# Side-chain replacements in a minibinder against an RpiB/LacA/LacB isomerase

The target is an RpiB/LacA/LacB family sugar-phosphate isomerase from Berkelbacteria bacterium.

Target sequence: MQNIYLGSDHAGFEYKQKLIQLLREHEQDLGLSQIIDLGPETLTPDDDYPEYAFRVAEQVANAPAALGILICGNGQGVCLAANKVVGSRAVSAFSPLMAASTRTDDHANILCLPARFLSWAQIQEIVTTWLKAQPNPEIRHLRRLALVKKYETNRPRL

Starting binder: SNEFAREQGRRALAKTGFATFARKVEDIAKVMLAEGYTEDEIREIVSHMIELFRELQVILGLNQ

Computed backbone of the complex, before any changes:
């Protein structure tokens, strides 16, 4: 059973609320134990996406069975910010097949979505497909992810 | 549909087992040595591969 953490900026707020409802209605089918909204609690005009991305990434990076969903305008800013947290494997996906491959090949633990570029029907299909896909433990994937991990843990201090 | 994907992931982990995983890691280590990685670099990379493998086992519940 996996815990899922959600965050957004103002551009993704409506989809975040709708996603939380969808996930609660399908908890058992999706294998979820807890659905945690890390904000914003209310629509907050002009808010900055990085804080929400960091909140989600910090929870997910330290918990092997945790997943995250982040939503902003184009989905790229939250993905960029989340990947600054060691242990985050944040990805953007714009189709169900792309989303599934991020789980199977890249063992992504955070999905980043572009509220301005996808319909609610597309978001539903992408999220459910991503959550149902399973990581593939092939050695070539593990080696590549280990190389990424080595780099992020050995970065020089500035 | 989605249970099939989850079942395939569980089967892959179960069939891999620790002995099979260890053999594949040994093969990768030999390749990396030939590619010019130092033994210290390989040990660190292998350590990360082991942690990632254990993470998958937790996620899929195969160690429960």
């Amino acid at each position: 059973m996996q815990n899922i953490y959600l965050g957004s900026d103002h551009a993704g707020f409506e989809y975040k609320q709708k996603l939380i409802q969808l996930l609660r209605e399908h908890e058992q089918d999706l294998g979820l134990s807890q659905i945690i909204d890390l904000g914003p609690e209310t629509l907050t005009p002009d808010d900055d996406y990085p804080e929400y991305a960091f909140r989600v990434a910090e929870q997910v990076a330290n918990a092997p069975a945790a997943l995250g969903i982040l939503i902003c305008g184009n989905g790229q800013g939250v993905c960029l910010a989340a990947n600054k947290v060691v242990g985050s494997r944040a990805v953007s996906a714009f189709s169900p097949l792309m989303a599934a491959s991020t789980r199977t090949d890249d063992h992504a633990n955070i999905l980043c979505l572009p509220a301005r570029f996808l319909s609610w029907a597309q978001i539903q299909e992408i999220v459910t497909t991503w959550l149902k896909a399973q990581p593939n433990p092939e050695i070539r994937h593990l080696r590549r992810l280990a190389l990424v991990k080595k780099y992020e843990t050995n970065r020089p201090r500035l | 549909s989605n249970e099939f994907a989850r079942e395939q992931g569980r089967r892959a982990l179960a069939k891999t087992g620790f002995a099979t995983f260890a053999r594949k890691v040994e093969d990768i280590a030999k390749v990396m040595l030939a590619e010019g990685y130092t033994e210290d670099e390989i040990r660190e990379i292998v350590s990360h591969m082991i942690e990632l493998f254990r993470e998958l086992q937790v996620i899929l519940g195969l160690n429960q």

Every structure and binding effect described here is computed rather than measured.

## Step 1: p.Glu44Gly

Binder Glu44, in helix 3, rests against target Lys150 and hydrogen-bonds to target Asn154. With glycine there, predicted affinity is much lower, and the binder cannot be placed reliably on the target. Glycine has no side chain for either interaction and tends to loosen helices, so both effects may contribute. The starting design stays as the baseline.

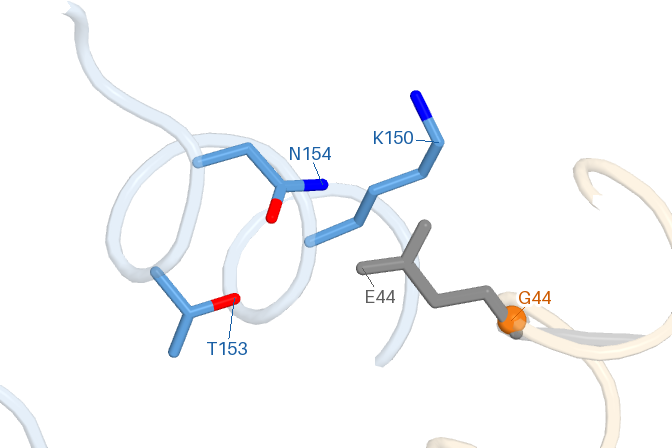
p.Glu44Gly overlaid on the baseline pose, with the old side chain gray, the new residue orange and target Lys150, Thr153 and Asn154 blue. In every panel, a dashed line is a polar contact in that particular model; only those that persist from model to model count as bonds in the text.

## Step 2: p.Arg6Thr

Arg6 sits in the binder's helix 1 and makes no lasting contact with the target. Replacing it with threonine is predicted to be severely damaging, leaving no dependable binding mode. The contacts do not explain this, though β-branched threonine could weaken the helix. Arginine stays.

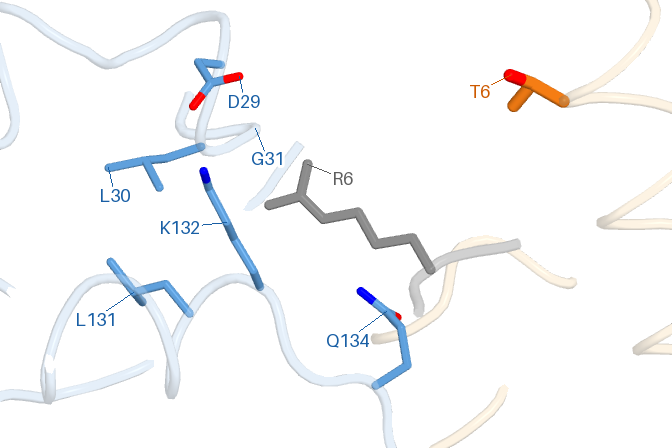
p.Arg6Thr overlaid on the baseline pose, near target Asp29, Leu30, Gly31, Leu131, Lys132 and Gln134.

## Step 3: p.Glu41Arg

In helix 3, binder Glu41 lies against target Lys150. Predicted affinity is far lower with arginine, and the arrangement of the complex becomes uncertain. The likely problem is a positive charge placed beside a lysine that previously had an acidic neighbor. The baseline is unchanged.

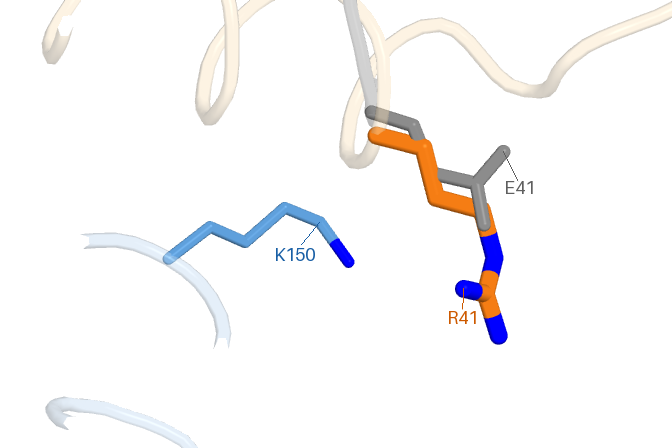
p.Glu41Arg overlaid on the baseline pose beside target Lys150.

## Step 4: p.Glu44Asp

This replacement shortens binder Glu44, the partner of target Lys150 and Asn154, by one methylene while keeping its charge. It is predicted to be highly damaging, with no trustworthy placement of the binder. Taken with the glycine result, this suggests that glutamate's reach, its greater helix preference or both matter here. Glu44 is retained.

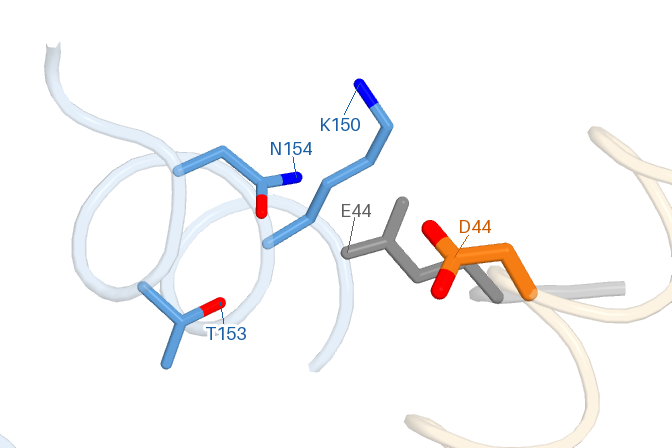
p.Glu44Asp overlaid on the baseline pose, with target Lys150, Thr153 and Asn154.

## Step 5: p.Met49Arg

Binder Met49 extends from helix 3 to meet target Ile139, Leu142 and Arg143. Arginine makes predicted affinity much lower and leaves the docking unresolved, so it is dropped. Its charged tip would probably have to shed water among hydrophobic side chains while also approaching the positive charge of target Arg143.

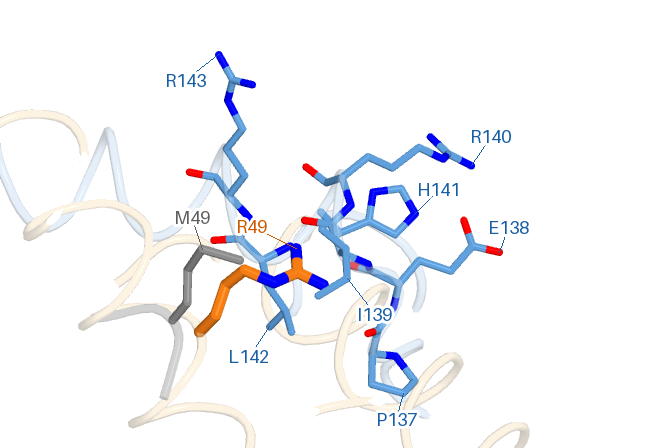
p.Met49Arg overlaid on the baseline pose, facing the target stretch from Pro137 to Arg143.

## Step 6: p.Glu35Tyr

Glu35, in the binder's helix 2, forms a salt bridge with target Arg143. Tyrosine is predicted to be very damaging, and no convincing complex emerges. A neutral ring cannot replace the charge pairing, and its bulk may be hard to accommodate. The baseline keeps glutamate.

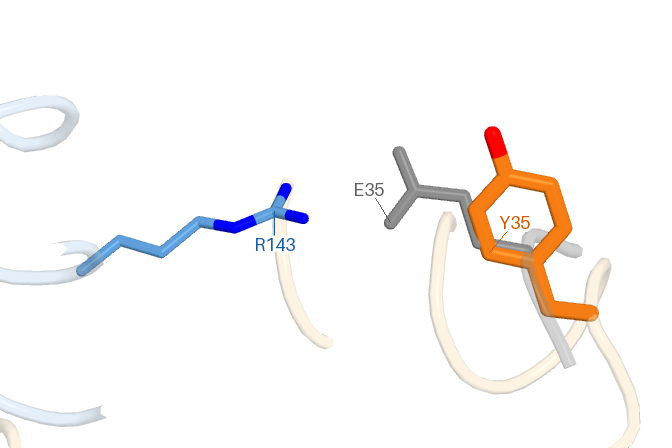
p.Glu35Tyr overlaid on the baseline pose next to target Arg143.

## Step 7: p.Ile28Glu

Binder Ile28, also in helix 2, touches target Ile139 and Arg143. With glutamate in its place, predicted affinity is higher. Glu28 keeps both contacts and adds a salt bridge to Arg143. Its methylenes probably do enough of isoleucine's packing while the carboxylate complements the arginine's charge. This variant becomes the baseline.

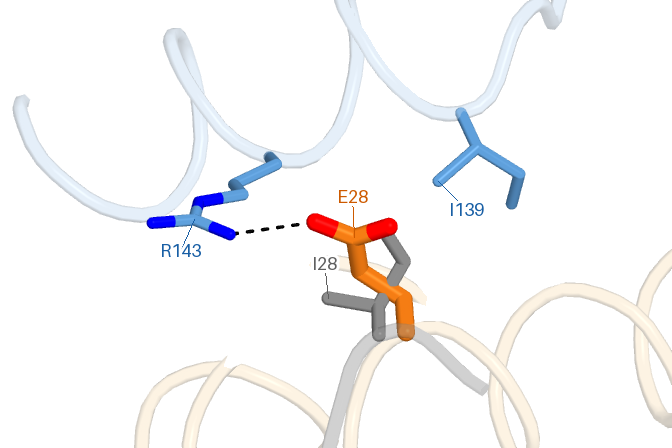
p.Ile28Glu with target Ile139 and Arg143.

## Step 8: p.Thr20Ile

Thr20 in the binder's helix 2 has no regular partner on the target. Isoleucine is predicted to be tolerated, with little change either way. It makes no sustained contact either, so the extra hydrophobic surface apparently has nothing on the target to cover. The baseline keeps threonine.

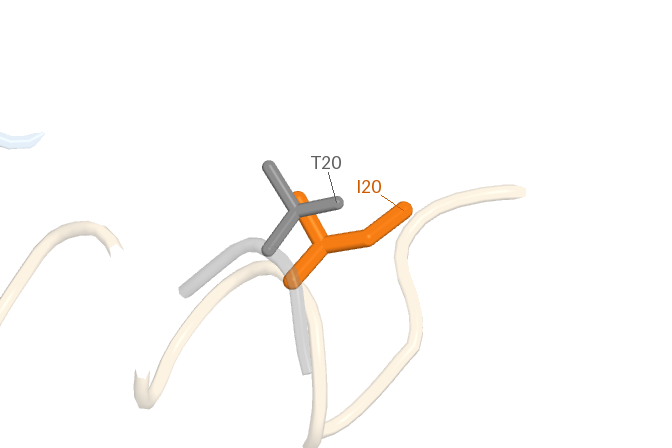
p.Thr20Ile, with no target residue close enough to draw.

## Step 9: p.Glu35His

Histidine replaces binder Glu35, which now shares target Arg143 with binder Glu28. Predicted affinity is lower. His35 does not engage the target consistently, and nearby binder Met32 also loses its contact with Arg143. As with tyrosine, removing the negative charge is the likely cost, even with another acid available to the arginine. Glu35 stays.

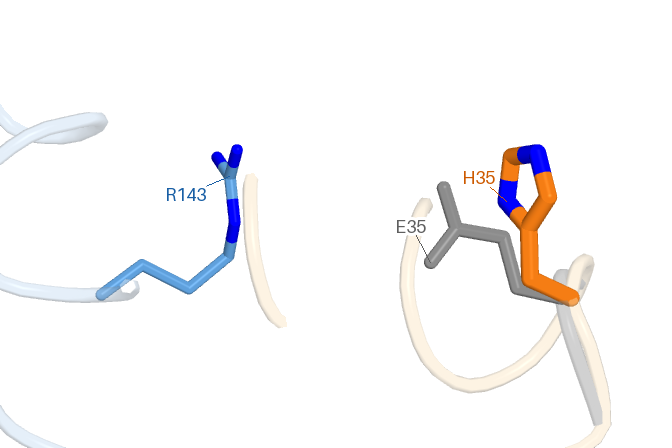
p.Glu35His and target Arg143.

## Step 10: p.Glu41Asp

Binder Glu41, which leans on target Lys150, is shortened to aspartate. Predicted affinity is essentially unchanged. Asp41 keeps the contact and forms a salt bridge with the lysine, showing that an added bridge need not bring a net gain. Alongside the arginine result, this suggests that charge matters more than exact length here. The baseline keeps Glu41.

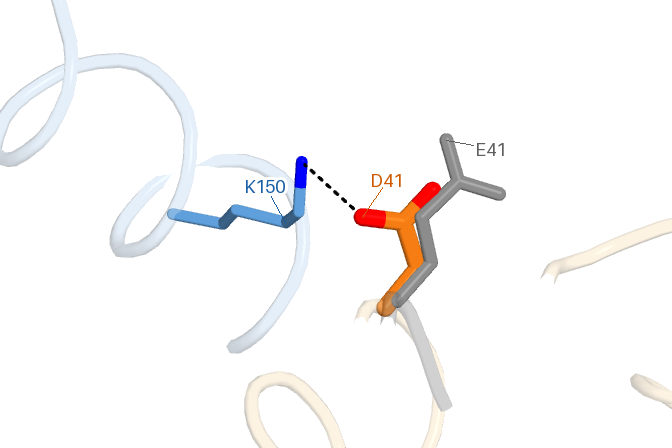
p.Glu41Asp beside target Lys150.

## Step 11: p.Asp27Ala

Asp27 lies in the binder's helix 2, without any persistent target contact. Trimming it to alanine is predicted to be tolerated, with no clear benefit, and is not carried forward. Ala27 also stays clear of the target, which suggests the carboxylate contributes little to the interface.

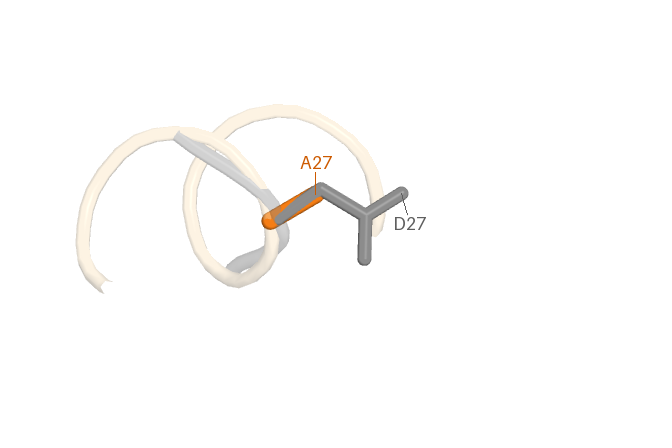
p.Asp27Ala, with no target residue within drawing range.

## Step 12: p.Asp27Asn

The same non-contacting binder aspartate becomes asparagine, similar in shape but neutral. Predicted affinity stays about level, and Asn27 finds no target partner. Both replacements imply that this charge is dispensable, unlike that of Glu35 on the same helix. The baseline still carries Asp27.

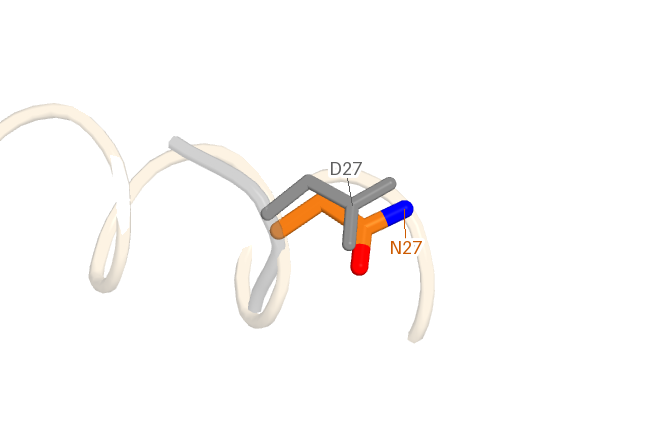
p.Asp27Asn, with no target residue near enough to show.

## Step 13: p.Phe53Met

In the current baseline, binder Phe53 in helix 3 nestles against target Pro137 and Leu142. Methionine is predicted to be tolerated, leaving affinity much as it was. Met53 retains Pro137 but loses Leu142. That loss may matter little because binder Phe21 and Met49 also cover the leucine in the baseline. Phenylalanine is kept.

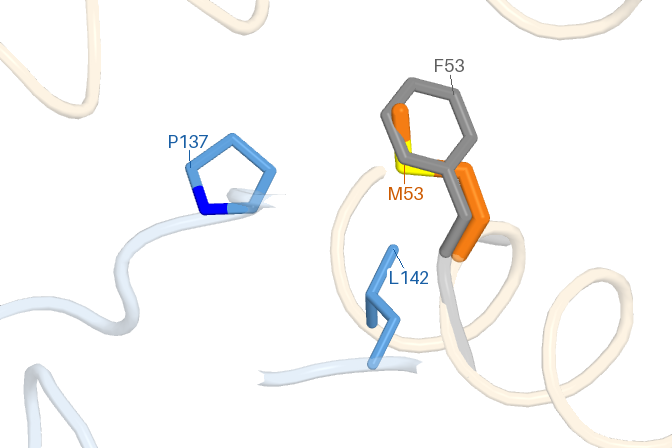
p.Phe53Met with target Pro137 and Leu142.

## Step 14: p.Glu51Asp

Binder Glu51 belongs to helix 3 but holds no stable contact with the target. Aspartate makes no appreciable difference to predicted affinity and gains no contact. The shortening that is so costly at position 44 is probably harmless here because no target interaction depends on it. The baseline stays as it is.

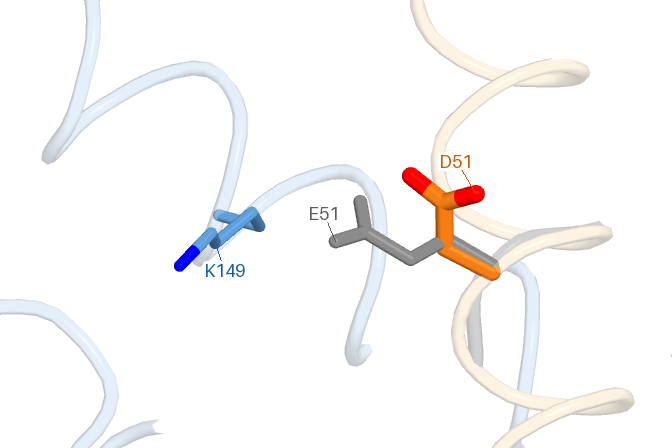
p.Glu51Asp near target Lys149.

## Step 15: p.Val31Glu

Val31, in the binder's helix 2, only grazes target Arg143. Changing it to glutamate is predicted to be advantageous. Glu31 makes no lasting target contact, so direct interactions do not account for the gain. It may add longer-range attraction to Arg143, or stabilize the helix, where glutamate generally fits better than valine. The replacement joins Glu28 in the new baseline.

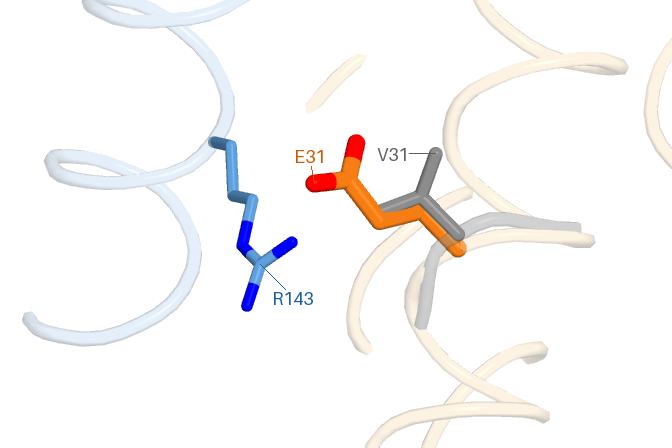
p.Val31Glu near target Arg143.

## Step 16: p.Ile45Arg

From helix 3, binder Ile45 presses against target Leu147 and Lys150. Predicted affinity is far lower with arginine, and the binder no longer has a well-defined position. A long, charged side chain probably disrupts the hydrophobic fit with the leucine and is repelled by the lysine. Ile45 remains in the baseline.

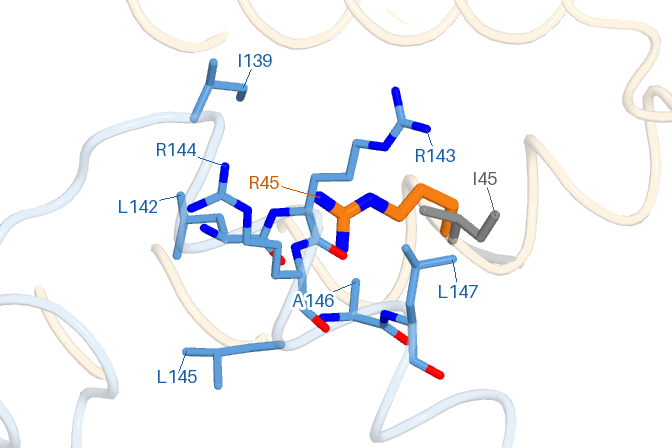
p.Ile45Arg overlaid on the baseline pose, with target Ile139 and the stretch from Leu142 to Leu147.

## The resulting design

The best design overall is p.Ile28Glu/p.Val31Glu. Its predicted affinity is much higher than that of the starting binder, and its interface is modelled with confidence.

Final binder: SNEFAREQGRRALAKTGFATFARKVEDEAKEMLAEGYTEDEIREIVSHMIELFRELQVILGLNQ

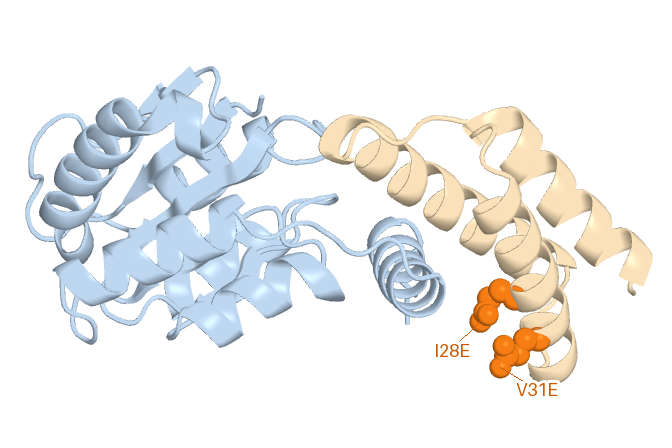
The whole final complex, with the target pale blue, the binder pale orange and the side chains that differ from the start as orange spheres.

## What this target wants from a binder

The predictions favor hydrophobic packing bordered by acidic side chains. Binder Phe21, Ile45, Met49, Leu52 and Phe53, with the loop residue Tyr37, cover a target surface formed by Ile139, Leu142, Leu145, Ala146 and Leu147. Nonpolar side chains appear to suit binder positions 45 and 49, while position 53 accepts either phenylalanine or methionine.

Around target Arg143, the favored arrangement is glutamate at binder positions 28 and 35, both forming salt bridges, plus a nearby glutamate at 31 whose role is less clear. Beside target Lys150, either acid works at binder position 41, but 44 favors glutamate, which reaches target Asn154. Binder Glu55 pairs with target Arg89, and binder His48 and Leu56 add further packing, although their importance is untested.

The predictions argue against arginine at binder positions 41, 45 and 49, glycine or aspartate at 44, and tyrosine or histidine at 35. The replacements tried at the non-contacting positions 20, 27 and 51 change little. Even so, lack of contact does not make a position safe to alter, since the predictions strongly favor keeping binder Arg6 over threonine.